Researcher: The surface this minibinder covers is mostly helical, with a few loops, and mixes charged side chains with nonpolar and aromatic ones. It belongs to a YpoC-like domain-containing protein from Fictibacillus.

Target sequence: MLKIPESMRHPLFFGNEEQLKEGDADVPFLEELLFYNGMGSSPHPQQKQGIEAKFMKWEAASSVIRSFFSERNRKEARNPMIFQLSCFLQALMWCNGQPAGNLLGWKEEIQSLDIKPVNVIERLEMICSEPDHYHSYIQLNELFQELQKKVAAIKHNG

Starting binder: SKILKKLKELLKQPVNADQLKKYYEFYKKVSDDDDDDDDDPEVYKVLDKFFSKQRKYNDKIFELEQ

Computed backbone of the complex, before any changes:
């Protein structure tokens, strides 16, 4: 059983829940939840492999999600899109040395980041409002690709 | 459809930061109208064209930042 910190109680990801029951499917922001419950290390410092794992999760899921849109199945696309949005937000914050722990204030958190896609706040607002729409799928794919390029450029300098 | 007509108007303009922000504002307004037909295959084609333009612009910005 994982308690959800107040700053992470965003309705898109957790509805009205204040804690998670065990054995659920993909849990958004699992690494932050484990850390804040005393069950894991801080997820954000210099965690290159963790960031790359989020890119790989998108690559593995993206064709299945696209097939839901090809079949006009918005209903089945919704939860995978919300989960992948959480993965993108984790990769975005982690590559800037921060956890994805302030979901209620996410616009302010992202506004100050050094490493971020062009117009990222507006593009994320679009996805948050309609995660089960084709245009949000395309936009999320673009955001993942752009962030991956920016992260690789840091890696190249290292 | 209303979405298709608006997207075609936006595609006639050159892509820059202001035009991308107008597009994002358009989609925020569309989310308030659940009658919209964005499952239409013609809308998908126009969206693919628009996002191709977004990608070209963003790739150019990335290169300038290197």
């Amino acid at each position: 059983m994982l308690k959800i910190p107040e700053s992470m109680r965003h309705p898109l990801f957790f509805g009205n829940e204040e804690q998670l029951k065990e054995g659920d499917a993909d849990v958004p922001f699992l690494e932050e939840l484990l850390f804040y419950n005393g069950m894991g290390s801080s997820p954000h410092p210099q965690q290159k492999q963790g960031i790359e794992a989020k890119f790989m999760k998108w690559e593995a899921a993206s064709s299945v999600i696209r097939s839901f849109f090809s079949e006009r199945n918005r209903k089945e696309a919704r939860n995978p899109m919300i989960f992948q949005l959480s993965c993108f937000l984790q990769a975005l914050m982690w590559c800037n040395g921060q956890p994805a722990g302030n979901l209620l204030g996410w616009k302010e958190e992202i506004q100050s980041l050094d490493i971020k896609p062009v117009n990222v706040i507006e593009r994320l607002e679009m996805i948050c409002s309609e995660p089960d729409h084709y245009h949000s799928y395309i936009q999320l794919n673009e955001l993942f690709q752009e962030l991956q390029k920016k992260v690789a450029a840091i890696k190249h300098n290292g | 459809s209303k979405i298709l007509k608006k997207l075609k108007e936006l595609l006639k303009q050159p892509v820059n930061a202001d035009q991308l922000k107008k597009y994002y504002e358009f989609y925020k307004k569309v989310s308030d109208d659940d009658d919209d037909d964005d499952d239409d295959p013609e809308v998908y084609k126009v969206l693919d064209k628009f996002f191709s333009k977004q990608r070209k612009y963003n790739d150019k910005i990335f290169e300038l930042e290197q």

How do they fit together?

Modeller: The binder's second helix lies along target residues N119 to H135, its acidic loop passes target R74, and its third helix runs from target Y134 to A153. All structures and outcomes here are computed, not measured, so they may be mistaken.

Researcher: The first candidate is D39S, in the binder's loop, where the aspartate forms a salt bridge with target R74. What happens?

Modeller: The swap is predicted to be tolerated, with no real gain, so D39 stays. Serine rests against target R72 instead, suggesting that this salt bridge is dispensable.

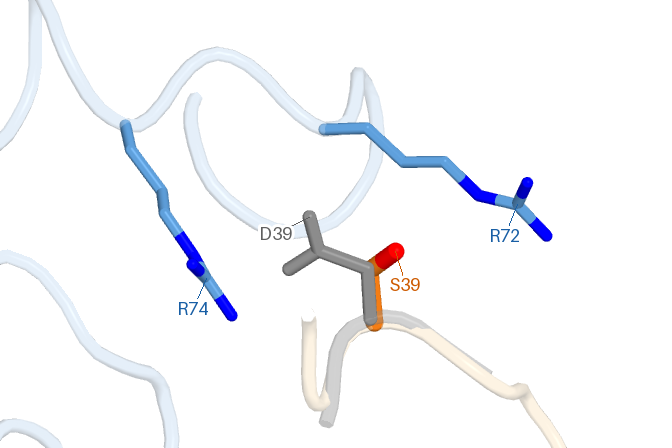
D39S near target R72 and R74, with the old side chain gray, the new one orange and target residues blue. Here and below, any dashes link polar atoms that lie close in one sampled model; the text follows the consensus of the predictions, so the two can differ.

Researcher: What about Y24F, Y27L and S31K together? Y24 touches target N119, E122 and R123, Y27 meets target H135, and S31 lies against target E130.

Modeller: That candidate ranks far worse. F24 moves to target R123, M126 and Q139, L27 only grazes the surface, and K31 stays beside E130. Binder Y23 also loses target M126. Thinner packing may be responsible, but no single swap can be blamed.

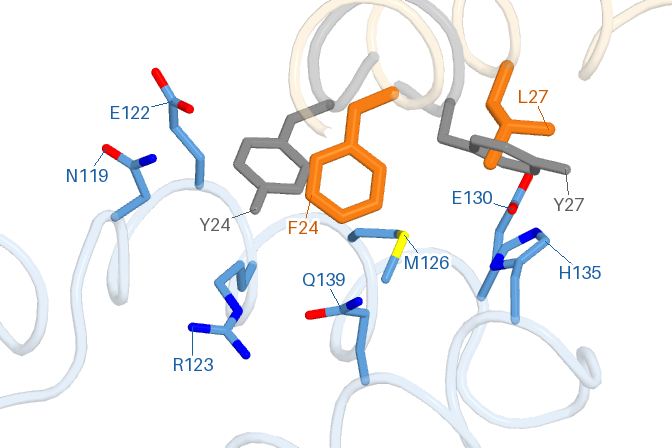
Y24F and Y27L with target N119, E122, R123, M126, E130, H135 and Q139.

Researcher: And A17T? That second-helix alanine has no steady contact with the target.

Modeller: It ranks better and becomes the working design. Threonine only brushes target N119, but binder L20 gains target R123 and binder Y23 hydrogen-bonds to target H135, while Y24 and S31 lose contacts. The benefit may come from the helix settling differently.

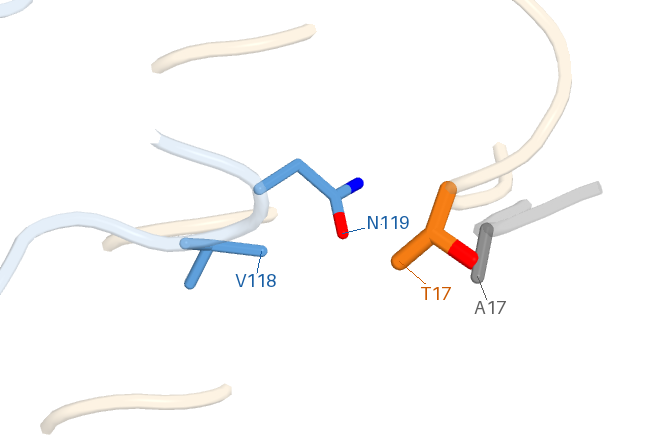
A17T beside target V118 and N119.

Researcher: Next come L20V and Y44K. The leucine rests on target R123, and the third-helix tyrosine on target F69 and Y134.

Modeller: The pair scores below the working design. Valine hardly reaches the target, while lysine keeps Y134 and hydrogen-bonds to the F69 backbone. The shorter side chain at 20 may be the cost, though the effects aren't separated.

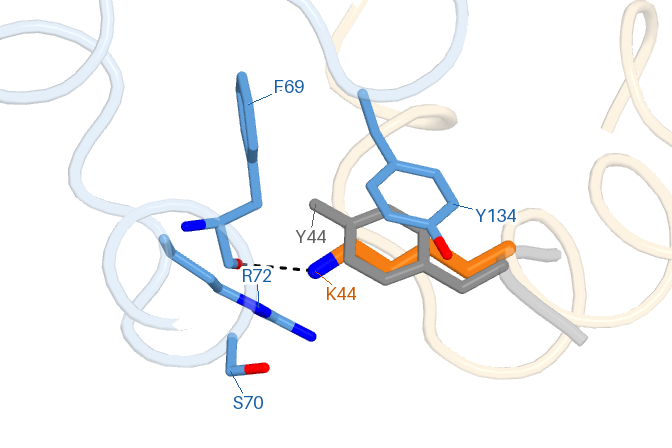
Y44K with target F69, S70, R72 and Y134.

Researcher: How about Y24W with D38P? Y24 now touches target M126 and hydrogen-bonds to target Q139, and D38 pairs with target R74.

Modeller: This is expected to be a stronger binder, and both swaps carry forward. Tryptophan spreads across target M126, S129, E130 and H135. Proline makes little contact with R74, but binder D37 gains a salt bridge to target R72. The broader ring and a stiffer loop could each help.

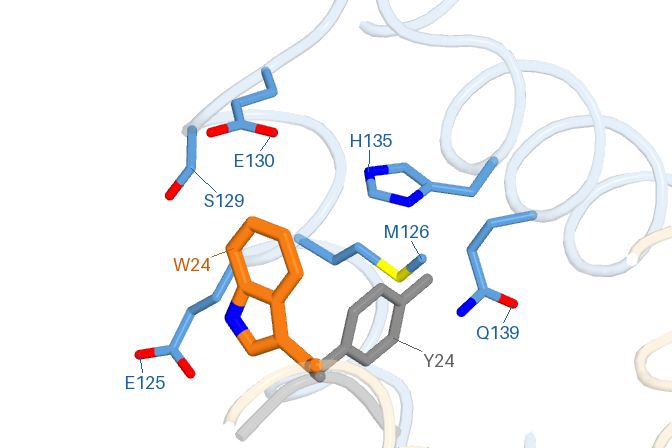
Y24W with target E125, M126, S129, E130, H135 and Q139.

Researcher: Take K22S and Y44R. K22 has no steady partner, while Y44 touches target F69 and Y134 and hydrogen-bonds to the F69 backbone.

Modeller: Together they rank worse. Serine also finds no partner, and arginine keeps the backbone bond and Y134 but loses the packing against F69. These small differences don't establish a cause.

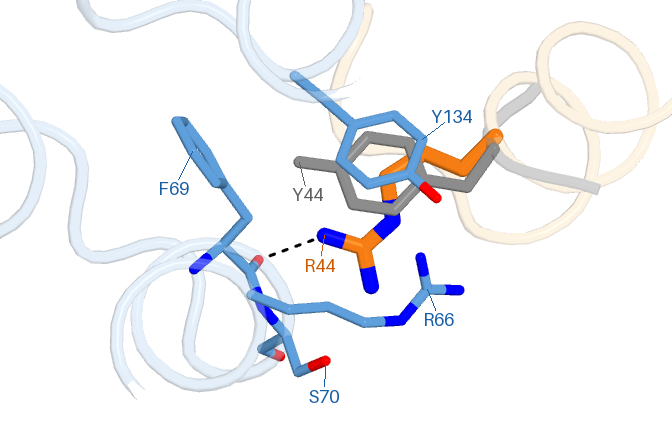
Y44R with target R66, F69, S70 and Y134.

Researcher: What does D37Y do, replacing the loop aspartate that pairs with target R72?

Modeller: It is predicted to be severely damaging. Tyrosine lies against target H133 instead, binder Y27 loses that histidine, and binder Y44 loses its backbone bond. The aspartate's charge probably helps hold the loop in place.

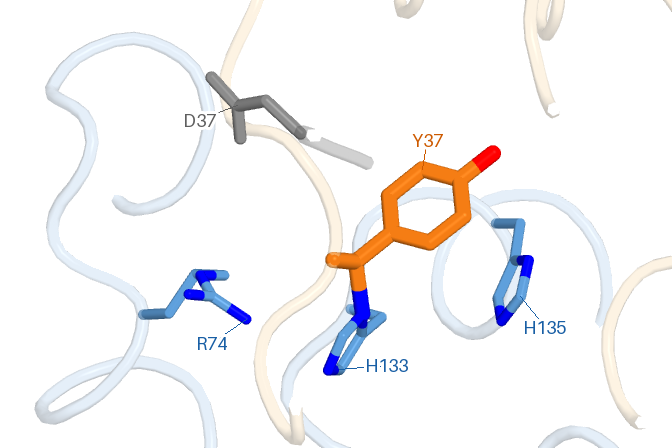
D37Y with target R74, H133 and H135, the old binder laid onto the new pose.

Researcher: And Y27Q? The tyrosine sits against target H133 and H135, hydrogen-bonding to the former.

Modeller: The candidate scores below the working design. Glutamine only skims target E130 and the two histidines. It can form hydrogen bonds too, so the missing feature is probably the broad, flat ring.

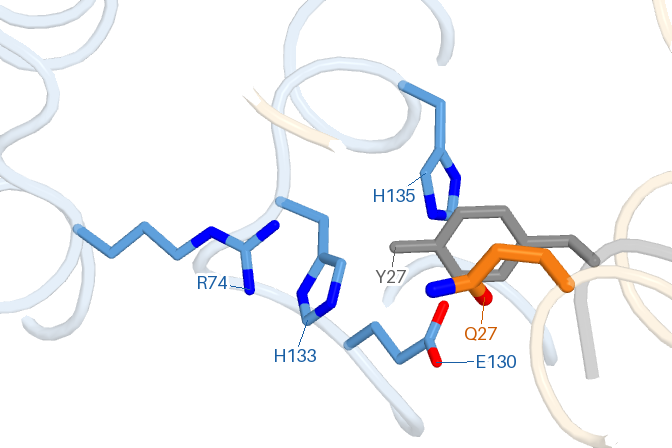
Y27Q with target R74, E130, H133 and H135.

Researcher: Now Y27F, V30H and Y44R. Y27 has those histidine contacts, V30 has no steady partner, and Y44 holds target F69 and Y134.

Modeller: This combination ranks better, and all three enter the working design. Phenylalanine covers target E130, H133 and H135, so the hydroxyl seems unnecessary. H30 makes no lasting contact, and R44 keeps Y134 and the F69 backbone bond. Elsewhere, binder T17, Q54 and E65 gain contacts with target N119, Q139 and K150, respectively. The credit can't be divided from this comparison.

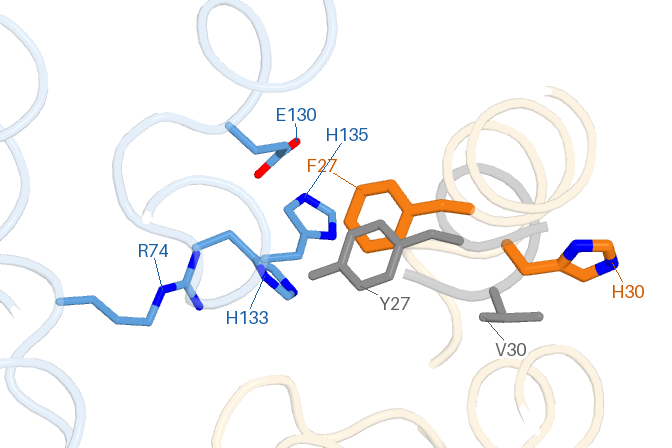
Y27F and V30H with target R74, E130, H133 and H135.

Researcher: What of D37Q with Q54S? D37 pairs with target R72, and Q54, in the third helix, hydrogen-bonds to target Q139.

Modeller: Expect a much weaker binder. Q37 still hydrogen-bonds to R72 but has no charge, and S54 loses steady contact. The binder shifts, with its Y23 losing target M126 and the bond to H135. Either swap could loosen the fit.

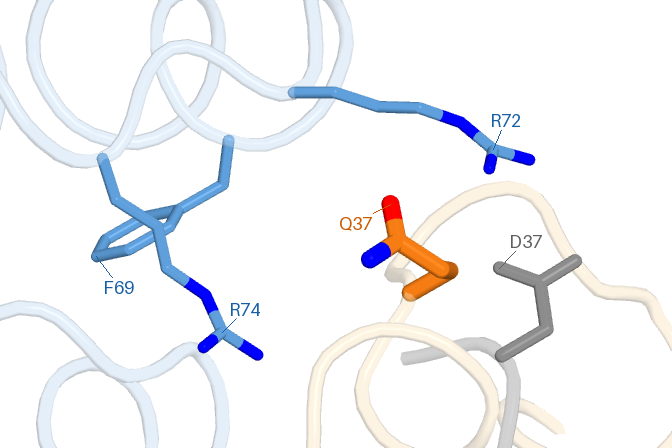
D37Q with target F69, R72 and R74, the old binder laid onto the new pose.

Researcher: Consider K21P and Y23K. K21 leans on target E122, while Y23 touches target M126 and H135 and hydrogen-bonds to the histidine.

Modeller: They rank far worse. Neither new residue keeps a steady contact, and the binder moves. Proline tends to disrupt helices and lysine lacks tyrosine's ring, so both are plausible causes.

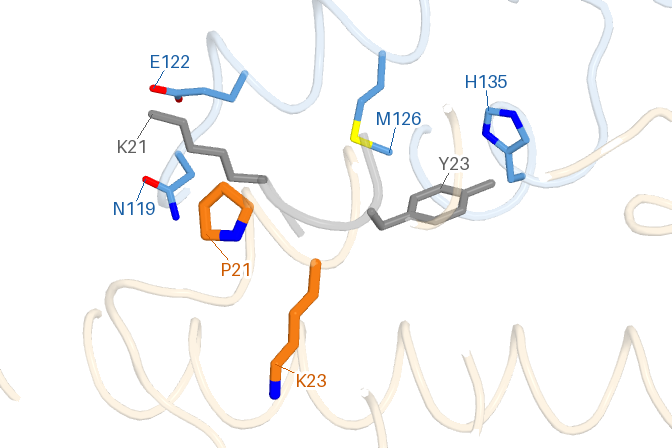
Y23K and K21P with target N119, E122, M126 and H135.

Researcher: What if the only swap is K21S, at that same contact with target E122?

Modeller: It scores far below the working design. Serine does hydrogen-bond to E122, but binder T17 loses target N119, and binder F51 and Q54 lose target Q139. Lysine's length, positive charge and greater comfort in a helix may all matter.

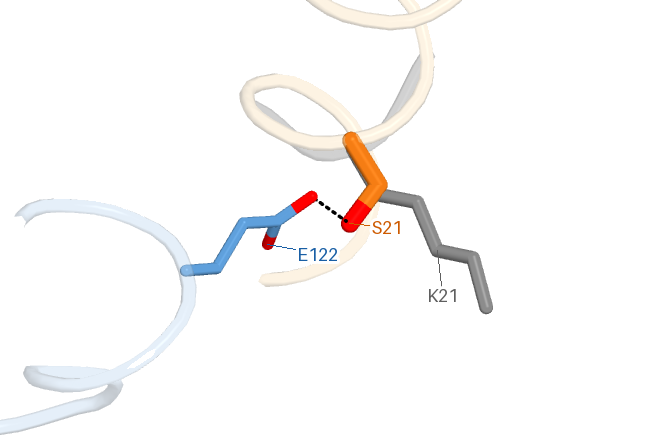
K21S beside target E122.

Researcher: Then L20E, F27H and L47V? L20 touches target R123, F27 covers target E130, H133 and H135, and L47 also meets H135.

Modeller: The set is predicted to be highly damaging. E20 pairs with R123 but comes near target E146, a like charge. H27 loses H133, V47 moves to target I138, and the binder sits differently. Repulsion and reduced nonpolar cover may outweigh the new salt bridge.

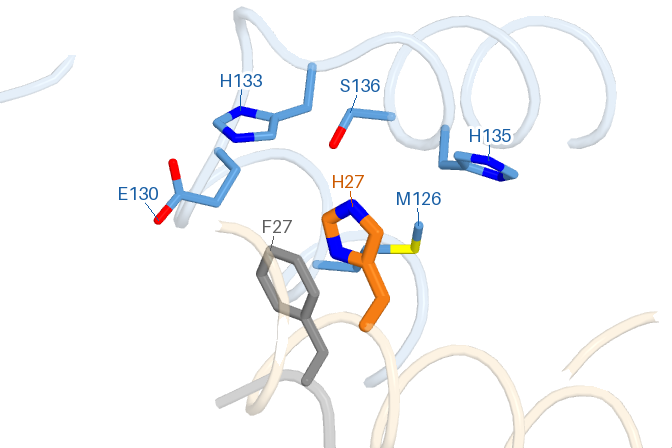
F27H with target M126, E130, H133, H135 and S136.

Researcher: How does R44V fare? The arginine touches target Y134 and hydrogen-bonds to the backbone of target F69.

Modeller: It ranks about level, so R44 stays. Valine keeps Y134 without the backbone bond, while binder L47 gains Y134 and binder D48 pairs with target R66. That bond appears optional, or the new contacts compensate.

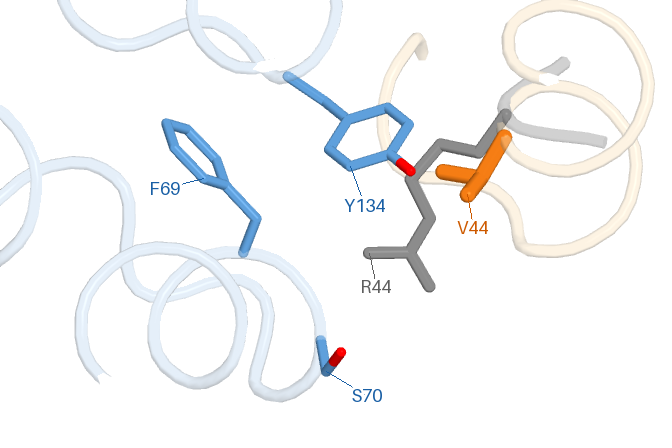
R44V with target F69, S70 and Y134.

Researcher: And R44Y, restoring the original residue at those same contacts?

Modeller: The reversal ranks worse. Tyrosine keeps both contacts and adds packing against target F69, yet binder T17, F51 and Q54 lose target N119, M126 and Q139, respectively. Arginine is therefore favored over tyrosine in this setting, though the local contacts don't explain why.

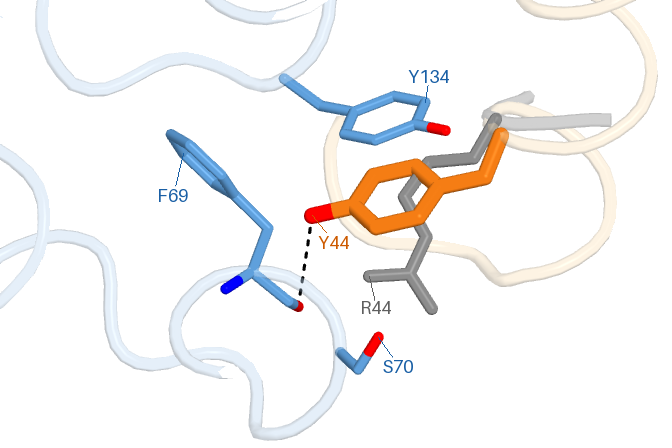
R44Y with target F69, S70 and Y134.

Researcher: Another candidate combines Y23R, R55L and Q66Y. Y23 holds target M126 and H135, R55 pairs with target E142 and hydrogen-bonds to Q145, and the binder's terminal Q66 grazes target A153.

Modeller: It scores far below the working design. The prediction yields no reliable placement, so new contacts can't be described. Removing both an aromatic contact and a salt bridge may be too much.

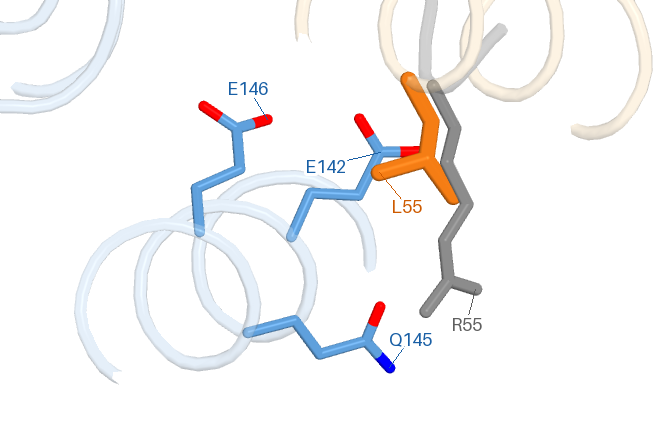
R55L with target E142, Q145 and E146.

Researcher: What about Y23Q with F62E? Y23 has the same partners, and F62, near the third helix's end, lies across target K149, K150 and A153.

Modeller: A far weaker binder is expected. Q23 has no steady contact, E62 touches target V118 and pairs with K150, and the binder shifts. One salt bridge apparently can't replace the packing of two rings.

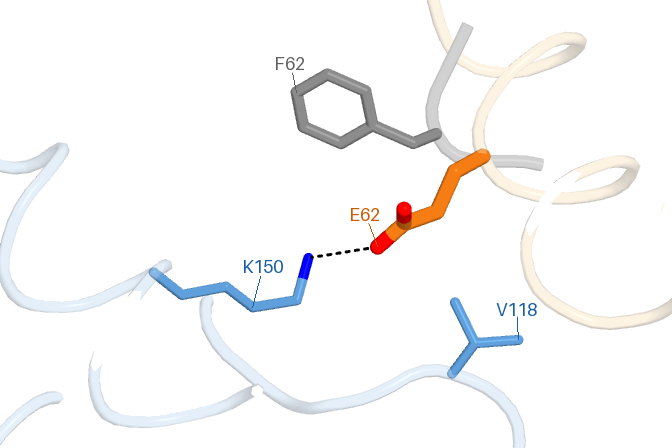
F62E with target V118 and K150, the old binder laid onto the new pose.

Researcher: Take K21P, D40I and Q66R. K21 rests on target E122, while the binder's D40 and Q66 only brush target R72 and A153, respectively.

Modeller: That candidate ranks much worse. Isoleucine settles against R72, but neither P21 nor the new arginine holds the target. The binder moves and its Y23 loses both partners. Proline in the helix is again a suspect, though not isolated.

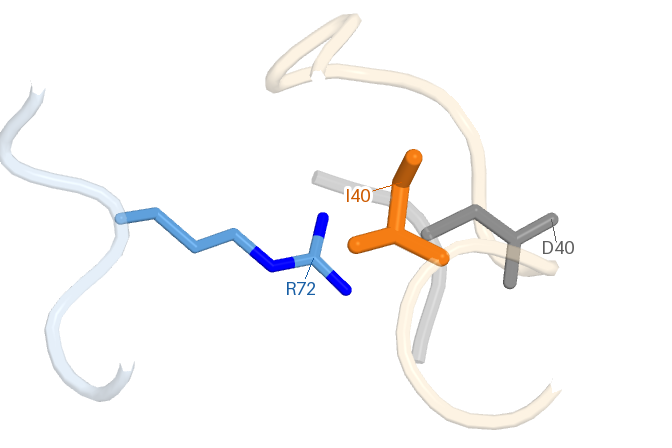
D40I beside target R72.

Researcher: And P38K? The loop proline now nestles against target R74 and H133.

Modeller: The swap is predicted to be very damaging. Lysine keeps H133 and pairs with target E130, but binder F27 loses both of those residues, and binder D37 loses its salt bridge to target R72. Lysine may compete with F27 or let the loop rearrange.

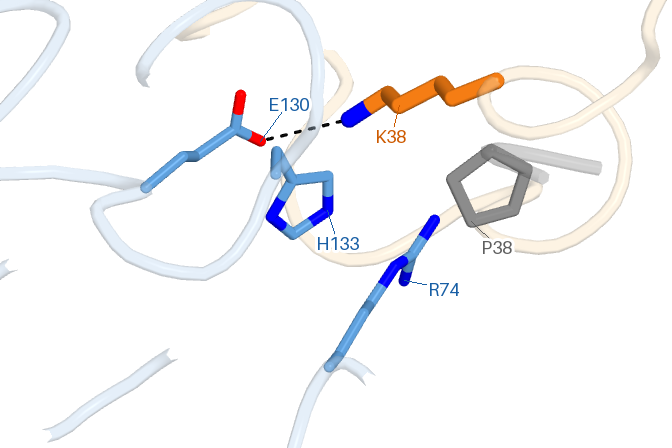
P38K with target R74, E130 and H133.

Researcher: Which design comes out best overall?

Modeller: The one carrying A17T, Y24W, Y27F, V30H, D38P and Y44R. It ranks far better than the start, with a confidently predicted interface.

Final binder: SKILKKLKELLKQPVNTDQLKKYWEFFKKHSDDDDDDPDDPEVRKVLDKFFSKQRKYNDKIFELEQ

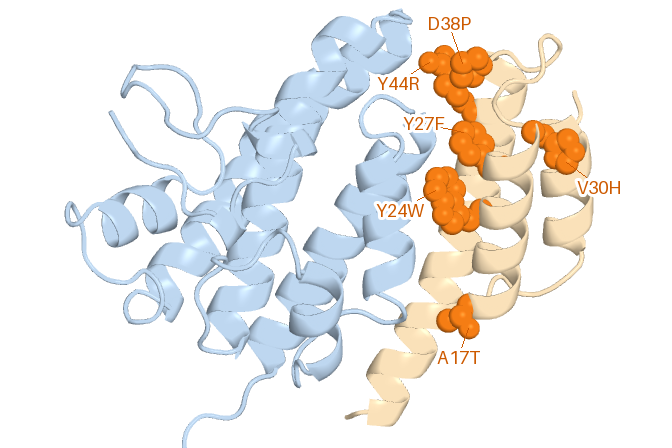
The final complex, with the target pale blue, the binder pale orange and side chains that differ from the start as orange spheres.

Researcher: So what does this target want from a binder?

Modeller: The predictions favor aromatic cover over target M126, E130, H133 and H135, supplied by binder Y23, W24 and F27, with L47 and F51 alongside. Further along the second helix, they favor threonine at 17 by target N119, leucine at 20 against R123 and lysine at 21 against E122. In the loop, they favor aspartate at 37 for target R72, with proline at 38. Binder position 39 tolerates serine, and 44 accepts arginine or valine better than tyrosine.

The third helix adds polar links from binder D48, Q54, R55, N58, D59 and E65 to target Y134, Q139, E142, E146, K149 and K150, in that order, plus nonpolar contacts from binder I61 and F62. None of these was swapped alone, so their individual worth is uncertain.

The predictions disfavor proline or serine at binder position 21, polar replacements for the rings at 23 and 27, loss of the charge at 37, and lysine at 38. Above all, they disfavor gaining one salt bridge or hydrogen bond at the expense of the surrounding packing.